# Varying a minibinder against a RidA family protein

The target, a RidA family protein from Actinomycetes (possibly one domain of it): MKVTKVAGNCKQSTCPAVYVDDAGSLVVQGAAVRNADGLQLGEGEQAVQISVELVREALRALDR

The starting binder, 93 residues long: SLPTRRVILLVVDDPSSPNAVTNEDSLREALELLARLGIYLARNANRQGYRATIVIIFVTPYDDEAIRDRMAAEAERRARALGLDATFDIRPQ

Predicted starting complex, target first:
């Protein structure tokens, strides 16, 4: 699977980003979130923290 | 039928951003944006062989609880009309 970054300006390995692959799937990269803020995760679930600005950037790139 | 999985996003509103949520109109715009992201995630989930339930937790310094609750309910209704199985939980920071 090859991915292309469509959002995020990252100079560090932990920068949030959004990627699209050649099948049109989205991959969202960000800090993992645990149960610390009242978030309950089921077995095998993962929550990712992102900003509204990252979402805006990603959708701008995907709108054609 | 496809198996169902939750896709959970914690979305944080940056109060230092010029686009931060400061009123009901900007809250509505942010929720519409997040619903659009949810649609992309649901489509891609189908391509990956599962049906996504999208869970958006939106953290914002906007402090009007009644408006946050009403806007979340409206966002869920609009998402459902577009075929998106989504929940919106808007929280203060």
């Amino acid at each position: 699977m090859k991915v292309t970054k469509v959002a995020g300006n990252c100079k560090q390995s932990t920068c949030p980003a959004v990627y699209v692959d050649d099948a049109g799937s989205l991959v969202v990269q960000g800090a993992a979130v645990r149960n610390a803020d009242g978030l309950q995760l089921g077995e095998g679930e993962q929550a990712v923290q992102i900003s509204v600005e990252l979402v805006r950037e990603a959708l701008r790139a995907l709108d054609r | 039928s496809l198996p169902t999985r939750r896709v959970i996003l914690l979305v944080v509103d940056d109060p230092s951003s010029p686009n931060a949520v400061t009123n009901e109109d900007s809250l509505r715009e942010a929720l519409e944006l997040l619903a659009r992201l949810g649609i992309y995630l649901a489509r891609n989930a189908n391509r990956q062989g599962y049906r996504a339930t999208i869970v958006i937790i939106f953290v914002t310094p906007y402090d009007d609880e009644a408006i946050r609750d009403r806007m979340a309910a409206e966002a869920e209704r609009r998402a459902r009309a577009l075929g998106l199985d989504a929940t919106f939980d808007i929280r203060p920071q």

The binder's first strand pairs with the target's backbone along Val48, Ile50 and Val52. Its first helix lies against a hydrophobic patch formed by target Leu26, Val55, Leu59 and Leu62. The target's acidic Asp37, Glu45, Glu53 and Asp63 border the site.

All structures and outcomes here are computed predictions, and real binding may differ.

## Arg6→His and Arg91→His

Q: How would you describe the impact of Arg6→His with Arg91→His on binding?

A: Negative, the prediction suggests. Binder Arg6 forms a salt bridge with target Glu45, and binder Arg91 hydrogen-bonds to the backbone of target Asp37. Histidine, shorter and mostly neutral, may do neither job, but the mutant cannot be placed reliably and the two effects cannot be separated.

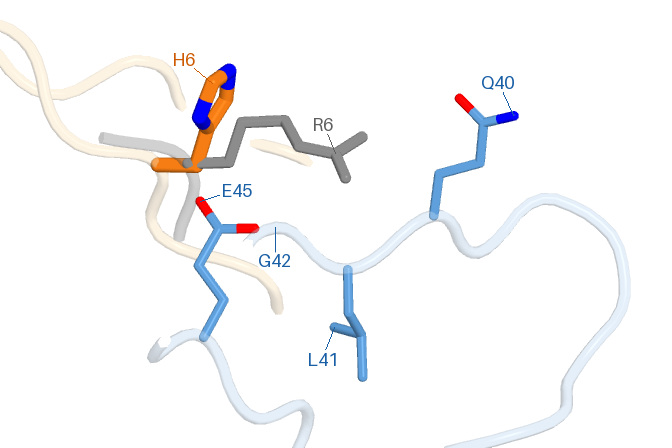
Arg6→His near target Gln40 and Glu45, with the old side chain gray, the new one orange and target residues blue. Each close-up shows one of several predicted models, with close polar atoms joined by dashes; the text follows the consensus of the predictions, so the two can differ.

## Arg6→Ile

Q: Does Arg6→Ile compromise recognition of the target?

A: Yes, predicted recognition suffers. No dependable binding arrangement emerges, and this time position 6 alone is responsible. Isoleucine cannot form a salt bridge with target Glu45, which suggests that arginine's charge and reach matter.

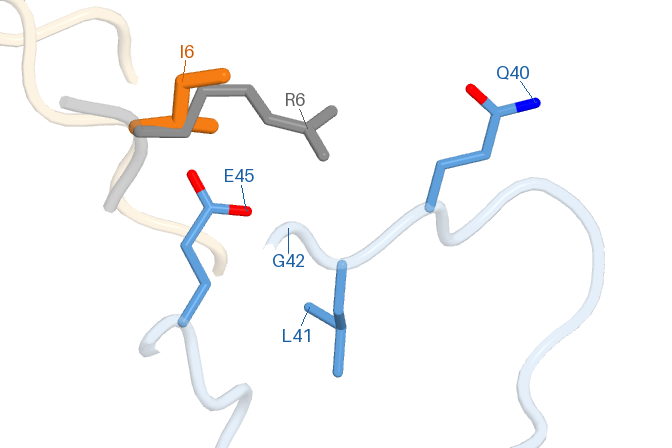
Arg6→Ile beside target Gln40, Leu41, Gly42 and Glu45.

## Leu10→Arg

Q: Does Leu10→Arg weaken binding?

A: No, it strengthens predicted binding, and the change is carried forward. On the first strand, arginine keeps leucine's backbone pairing and its contacts with target Val33 and Gln49. It adds a salt bridge to target Asp37 and a hydrogen bond to Gln49. The gain could reflect these bonds or simply the fit of a longer, more flexible side chain.

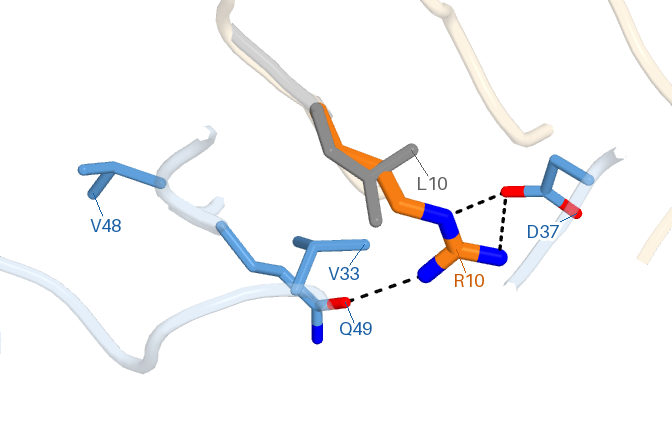
Leu10→Arg among target Val33, Asp37, Val48 and Gln49.

## Arg36→Met

Q: How would Arg36→Met change the binder's engagement with the target?

A: It greatly weakens modelled engagement. On the first helix, Arg36 rests against target Leu59 and pairs its charge with target Asp63. The mutant has no trustworthy placement, but since methionine offers a long chain without a charge, losing the salt bridge is the likely cause.

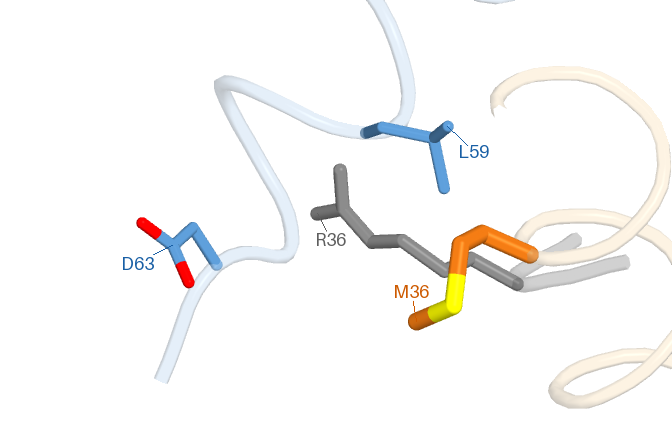
Arg36→Met beside target Leu59 and Asp63.

## Leu37→Phe

Q: Does Leu37→Phe strengthen how the binder holds onto the target?

A: Yes, binding is predicted to strengthen, and Phe37 joins the best design so far. Leucine at this helix position touches target Val55, while phenylalanine also reaches Val28 and Leu59, probably filling the hydrophobic patch better. Nearby, binder Tyr40 gains hydrogen bonds to target Asp63 and the Leu62 backbone, and binder Asn44 bonds to the backbone of target Leu26.

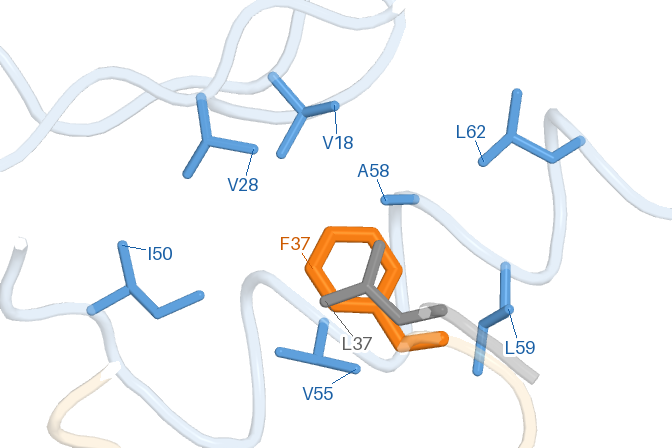
Leu37→Phe with target residues including Val28, Val55 and Leu59.

## Arg47→Leu

Q: Which tag fits the Arg47→Leu mutant: better, worse or tie?

A: A predicted tie, so Arg47 stays. From the first helix, arginine hydrogen-bonds to the backbone of target Gly24, whereas leucine only grazes Ala23, Gly24 and Ser25. That bond appears to contribute little.

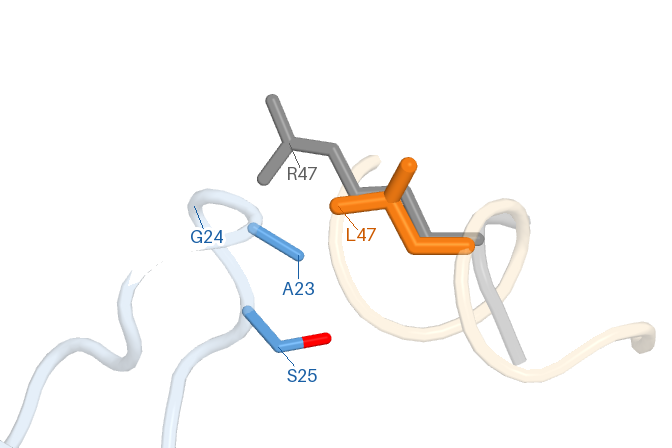
Arg47→Leu beside target Ala23, Gly24 and Ser25.

## Phe58→Glu

Q: How would you describe the impact of Phe58→Glu on binding?

A: Most likely negligible, as modelled, and Phe58 is kept. This second-strand position loses its contact with target Val52. Elsewhere, binder Glu29 gains a salt bridge to target Arg56 and binder Phe37 reaches target Val18. The lost packing may be minor, or these gains may offset it.

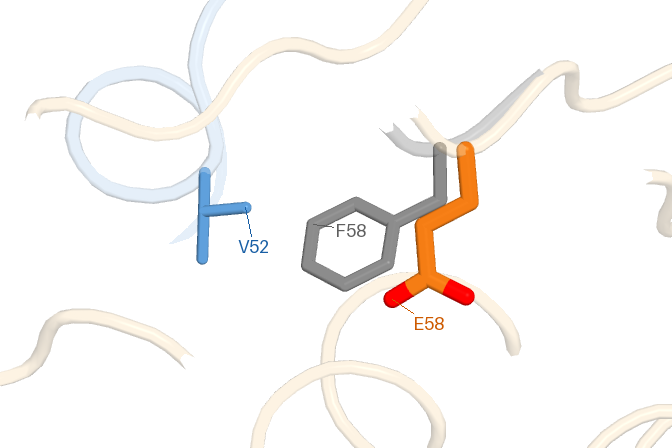
Phe58→Glu beside target Val52.

## Arg6→Leu and Asn44→Ile

Q: Does Arg6→Leu with Asn44→Ile compromise recognition of the target?

A: Yes, predicted recognition is severely compromised. Binder Arg6 engages target Glu45 and the Gln40 backbone, while Asn44, on the first helix, bonds to the backbone of target Leu26. Hydrophobic side chains can make none of these polar bonds, a plausible explanation, though the mutant's geometry and each change's share are uncertain.

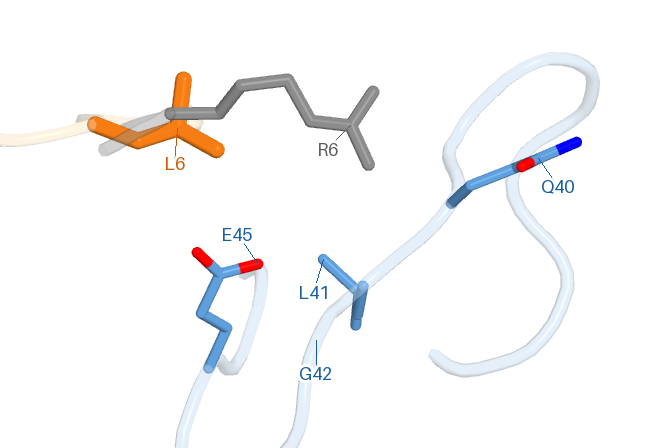
Arg6→Leu near target Gln40, Leu41, Gly42 and Glu45.

## Ile8→Thr

Q: Does Ile8→Thr weaken binding?

A: Yes, it is expected to. Threonine preserves the first strand's backbone bond to target Val48 and its contact with Ala47, but no longer reaches Leu39. A smaller, more polar side chain seems to cover this hydrophobic spot less well.

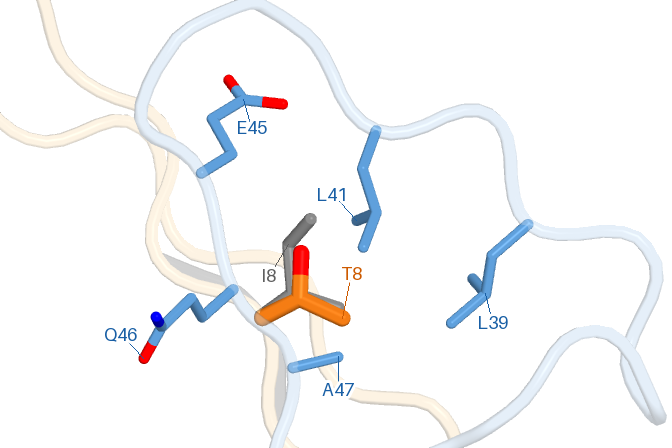
Ile8→Thr with target residues including Leu39, Leu41 and Ala47.

## Asp13→Asn

Q: How would Asp13→Asn change the binder's engagement with the target?

A: It leaves computed engagement about the same, so Asp13 remains. This loop residue only brushes target Val52, and asparagine makes no lasting contact. The charge probably sits too far toward the margin to matter.

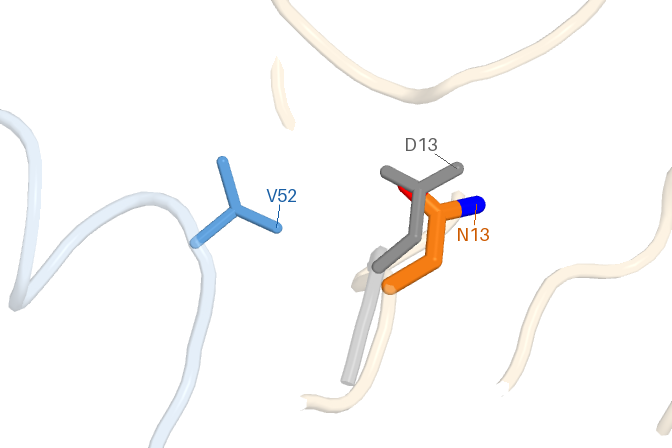
Asp13→Asn near target Val52.

## Arg10→Met

Q: Does Arg10→Met strengthen how the binder holds onto the target?

A: No, predicted binding stays roughly where it was, and Arg10 is retained. Methionine gives up the salt bridge to target Asp37 and the hydrogen bond to Gln49, yet keeps the packing and backbone pairing. Binder Val11 also regains contact with target Ile50. Arginine's advantage over leucine may therefore owe more to its long, flexible chain than to its charge.

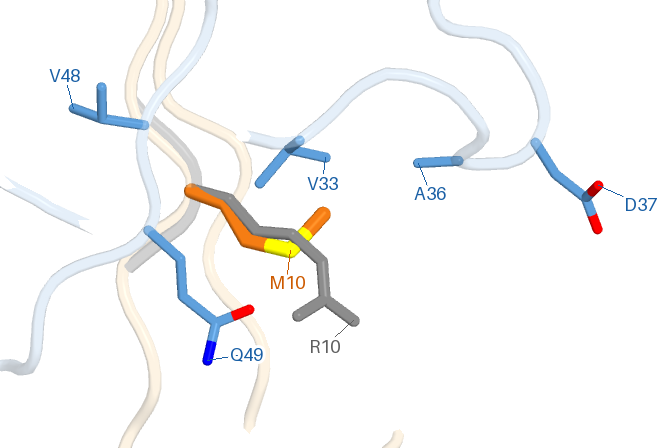
Arg10→Met with target residues including Val33, Asp37 and Gln49.

## Phe37→Trp and Tyr40→Arg

Q: Is the mutant with Phe37→Trp and Tyr40→Arg better, worse or a tie?

A: Worse, by prediction. Tryptophan extends the helix's contacts to target Val18, Leu26 and Ala58. Binder Arg40 forms a salt bridge with target Asp63 but lacks tyrosine's contact with Leu59, and binder Ile8 loses its backbone bond to target Val48. Extra bulk may shift the binder, or the tyrosine ring may be missed; this pair cannot tell us which.

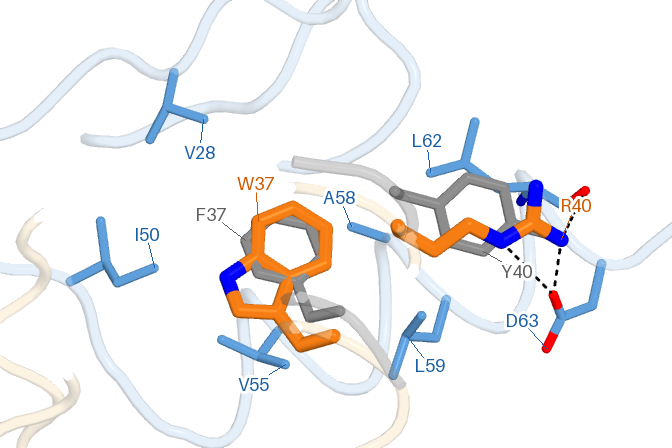
Phe37→Trp and Tyr40→Arg with target residues including Val55, Leu59, Leu62 and Asp63.

## Asn19→His

Q: How would you describe the impact of Asn19→His on binding?

A: The expected impact is negligible, and Asn19 stays. Histidine in this binder loop still leans on target Arg56 but drops the hydrogen bond to Glu53, which therefore looks dispensable.

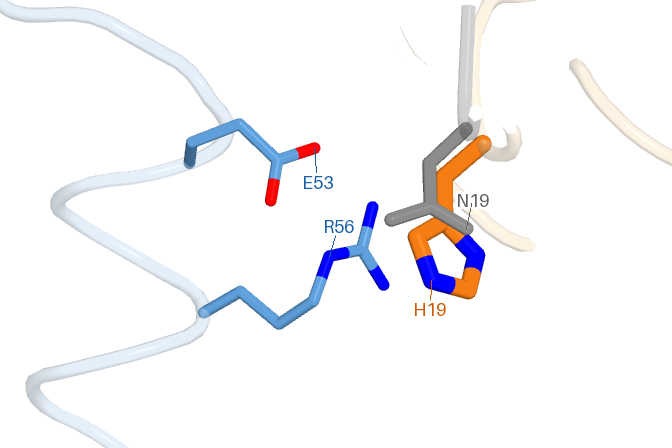
Asn19→His beside target Glu53 and Arg56.

## Leu33→Tyr and Arg36→Tyr

Q: Does Leu33→Tyr with Arg36→Tyr compromise recognition of the target?

A: Yes, modelled recognition declines. Both helix positions still touch target Leu59, but position 33 loses target Val55 and position 36 loses its salt bridge to Asp63. Binder Tyr40 also loses its hydrogen bonds to the target. As with Arg36→Met, the missing charge is a suspect, although Tyr33 may contribute.

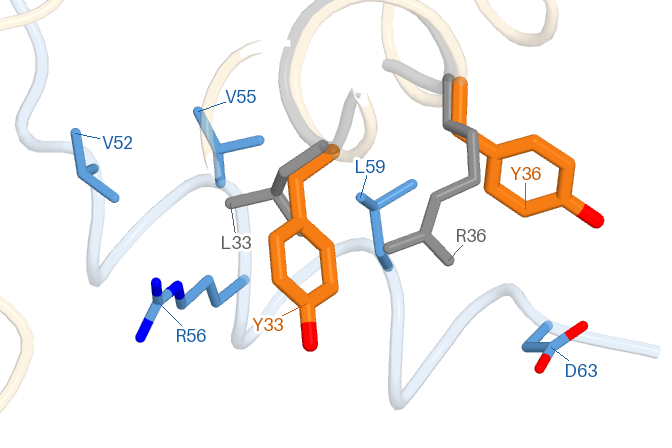
Leu33→Tyr and Arg36→Tyr with target residues including Val55, Arg56, Leu59 and Asp63.

## Ile8→Met and Asn44→Leu

Q: Does Ile8→Met with Asn44→Leu weaken binding?

A: Yes, and the predicted loss is large. Methionine keeps isoleucine's contacts and adds target Leu41. Binder Leu44 trades target Leu26 for Val27 and forfeits the bond to the Leu26 backbone, while binder Tyr40 loses its hydrogen bonds. This points toward position 44, but neither change is tested alone.

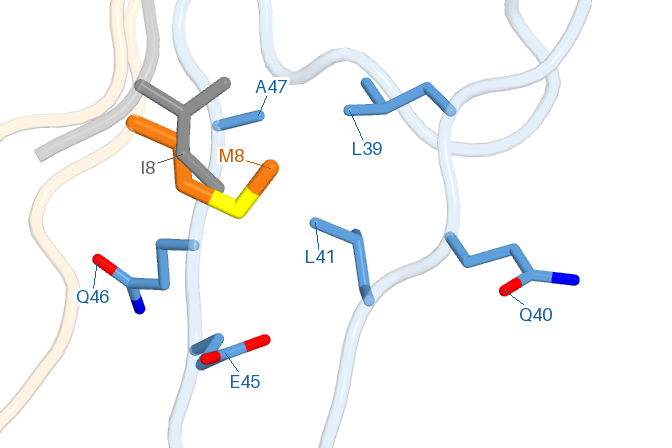
Ile8→Met with target residues including Leu39, Leu41 and Ala47.

## Asn44→Ser and Glu74→Arg

Q: How would Asn44→Ser with Glu74→Arg change the binder's engagement with the target?

A: The pair strengthens predicted engagement, and both changes enter the best design so far. Serine keeps asparagine's contacts with target Ser25 and Leu26, including the hydrogen bond, and binder Gln48 now touches Ser25. Position 74, on the second helix, stays clear of lasting target contact before and after. The smaller serine may let the first helix settle, or Arg74 may act through overall charge; the contacts do not settle it.

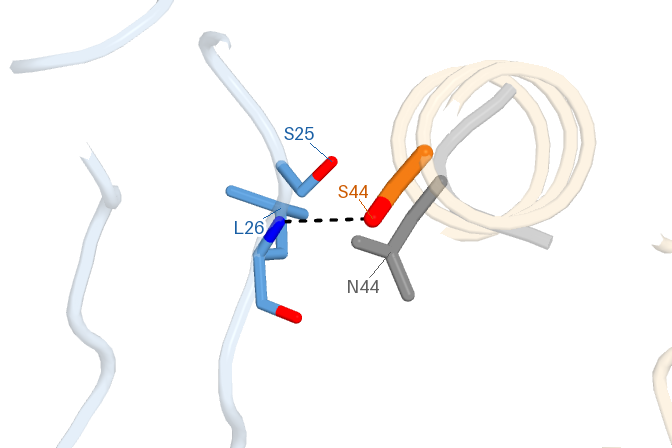
Asn44→Ser beside target Ser25 and Leu26.

## Arg47→Ser

Q: Does Arg47→Ser strengthen how the binder holds onto the target?

A: No, computed binding holds about level, so Arg47 is kept. Serine exchanges the hydrogen bond to the backbone of target Gly24 for one to Ser25. With leucine also tolerated, this position seems undemanding.

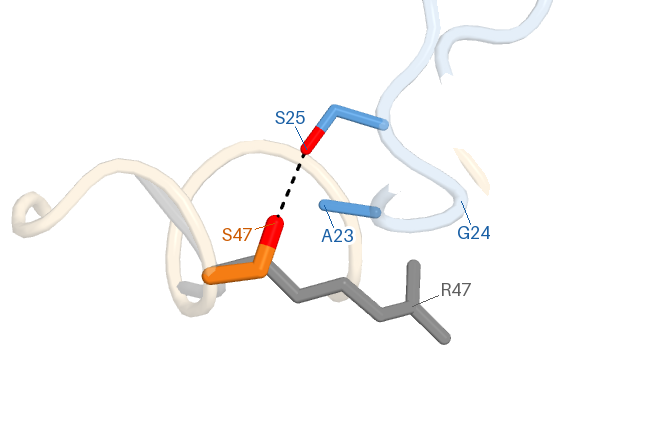
Arg47→Ser near target Ala23, Gly24 and Ser25.

## What the target wants from a binder

The best design overall carries Leu10→Arg, Leu37→Phe, Asn44→Ser and Glu74→Arg. It is predicted to bind far better than the start, with a confidently modelled interface.

Its sequence: SLPTRRVILRVVDDPSSPNAVTNEDSLREALELLARFGIYLARSANRQGYRATIVIIFVTPYDDEAIRDRMAARAERRARALGLDATFDIRPQ

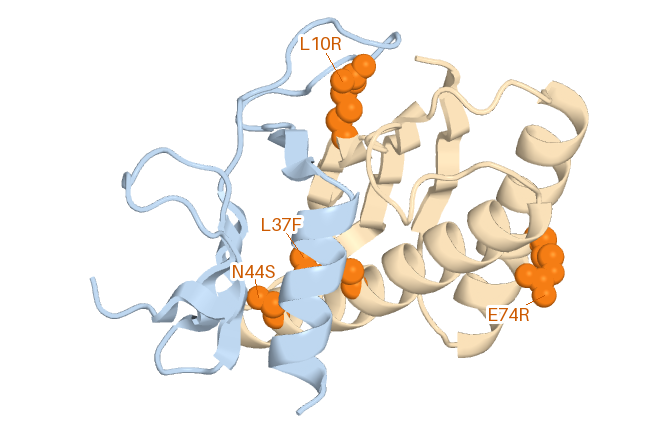
The final complex, with the target pale blue, the binder pale orange and side chains that differ from the start as orange spheres.

The predictions favor a binder strand whose positions 8, 10 and 12 pair with the target's backbone. Along it, they prefer arginine at 6 facing target Glu45, a hydrophobic residue such as isoleucine at 8 against target Leu39, and a long, flexible arginine or methionine at 10.

On the binder's helix, they favor arginine at 36 facing target Asp63 and phenylalanine at 37 in the hydrophobic patch, flanked by Leu33 and Tyr40. Position 44 appears to suit a small polar side chain that bonds to the backbone of target Leu26, though that evidence comes only from paired changes. Binder positions 13, 19, 47 and 58 tolerate the replacements tried.

The predictions argue against removing the arginine at 6 or 36 and against a small polar residue at 8. More tentatively, they disfavor a branched hydrophobic residue at 44, and tryptophan at 37 combined with arginine at 40, a pairing that touches more of the target yet fares worse.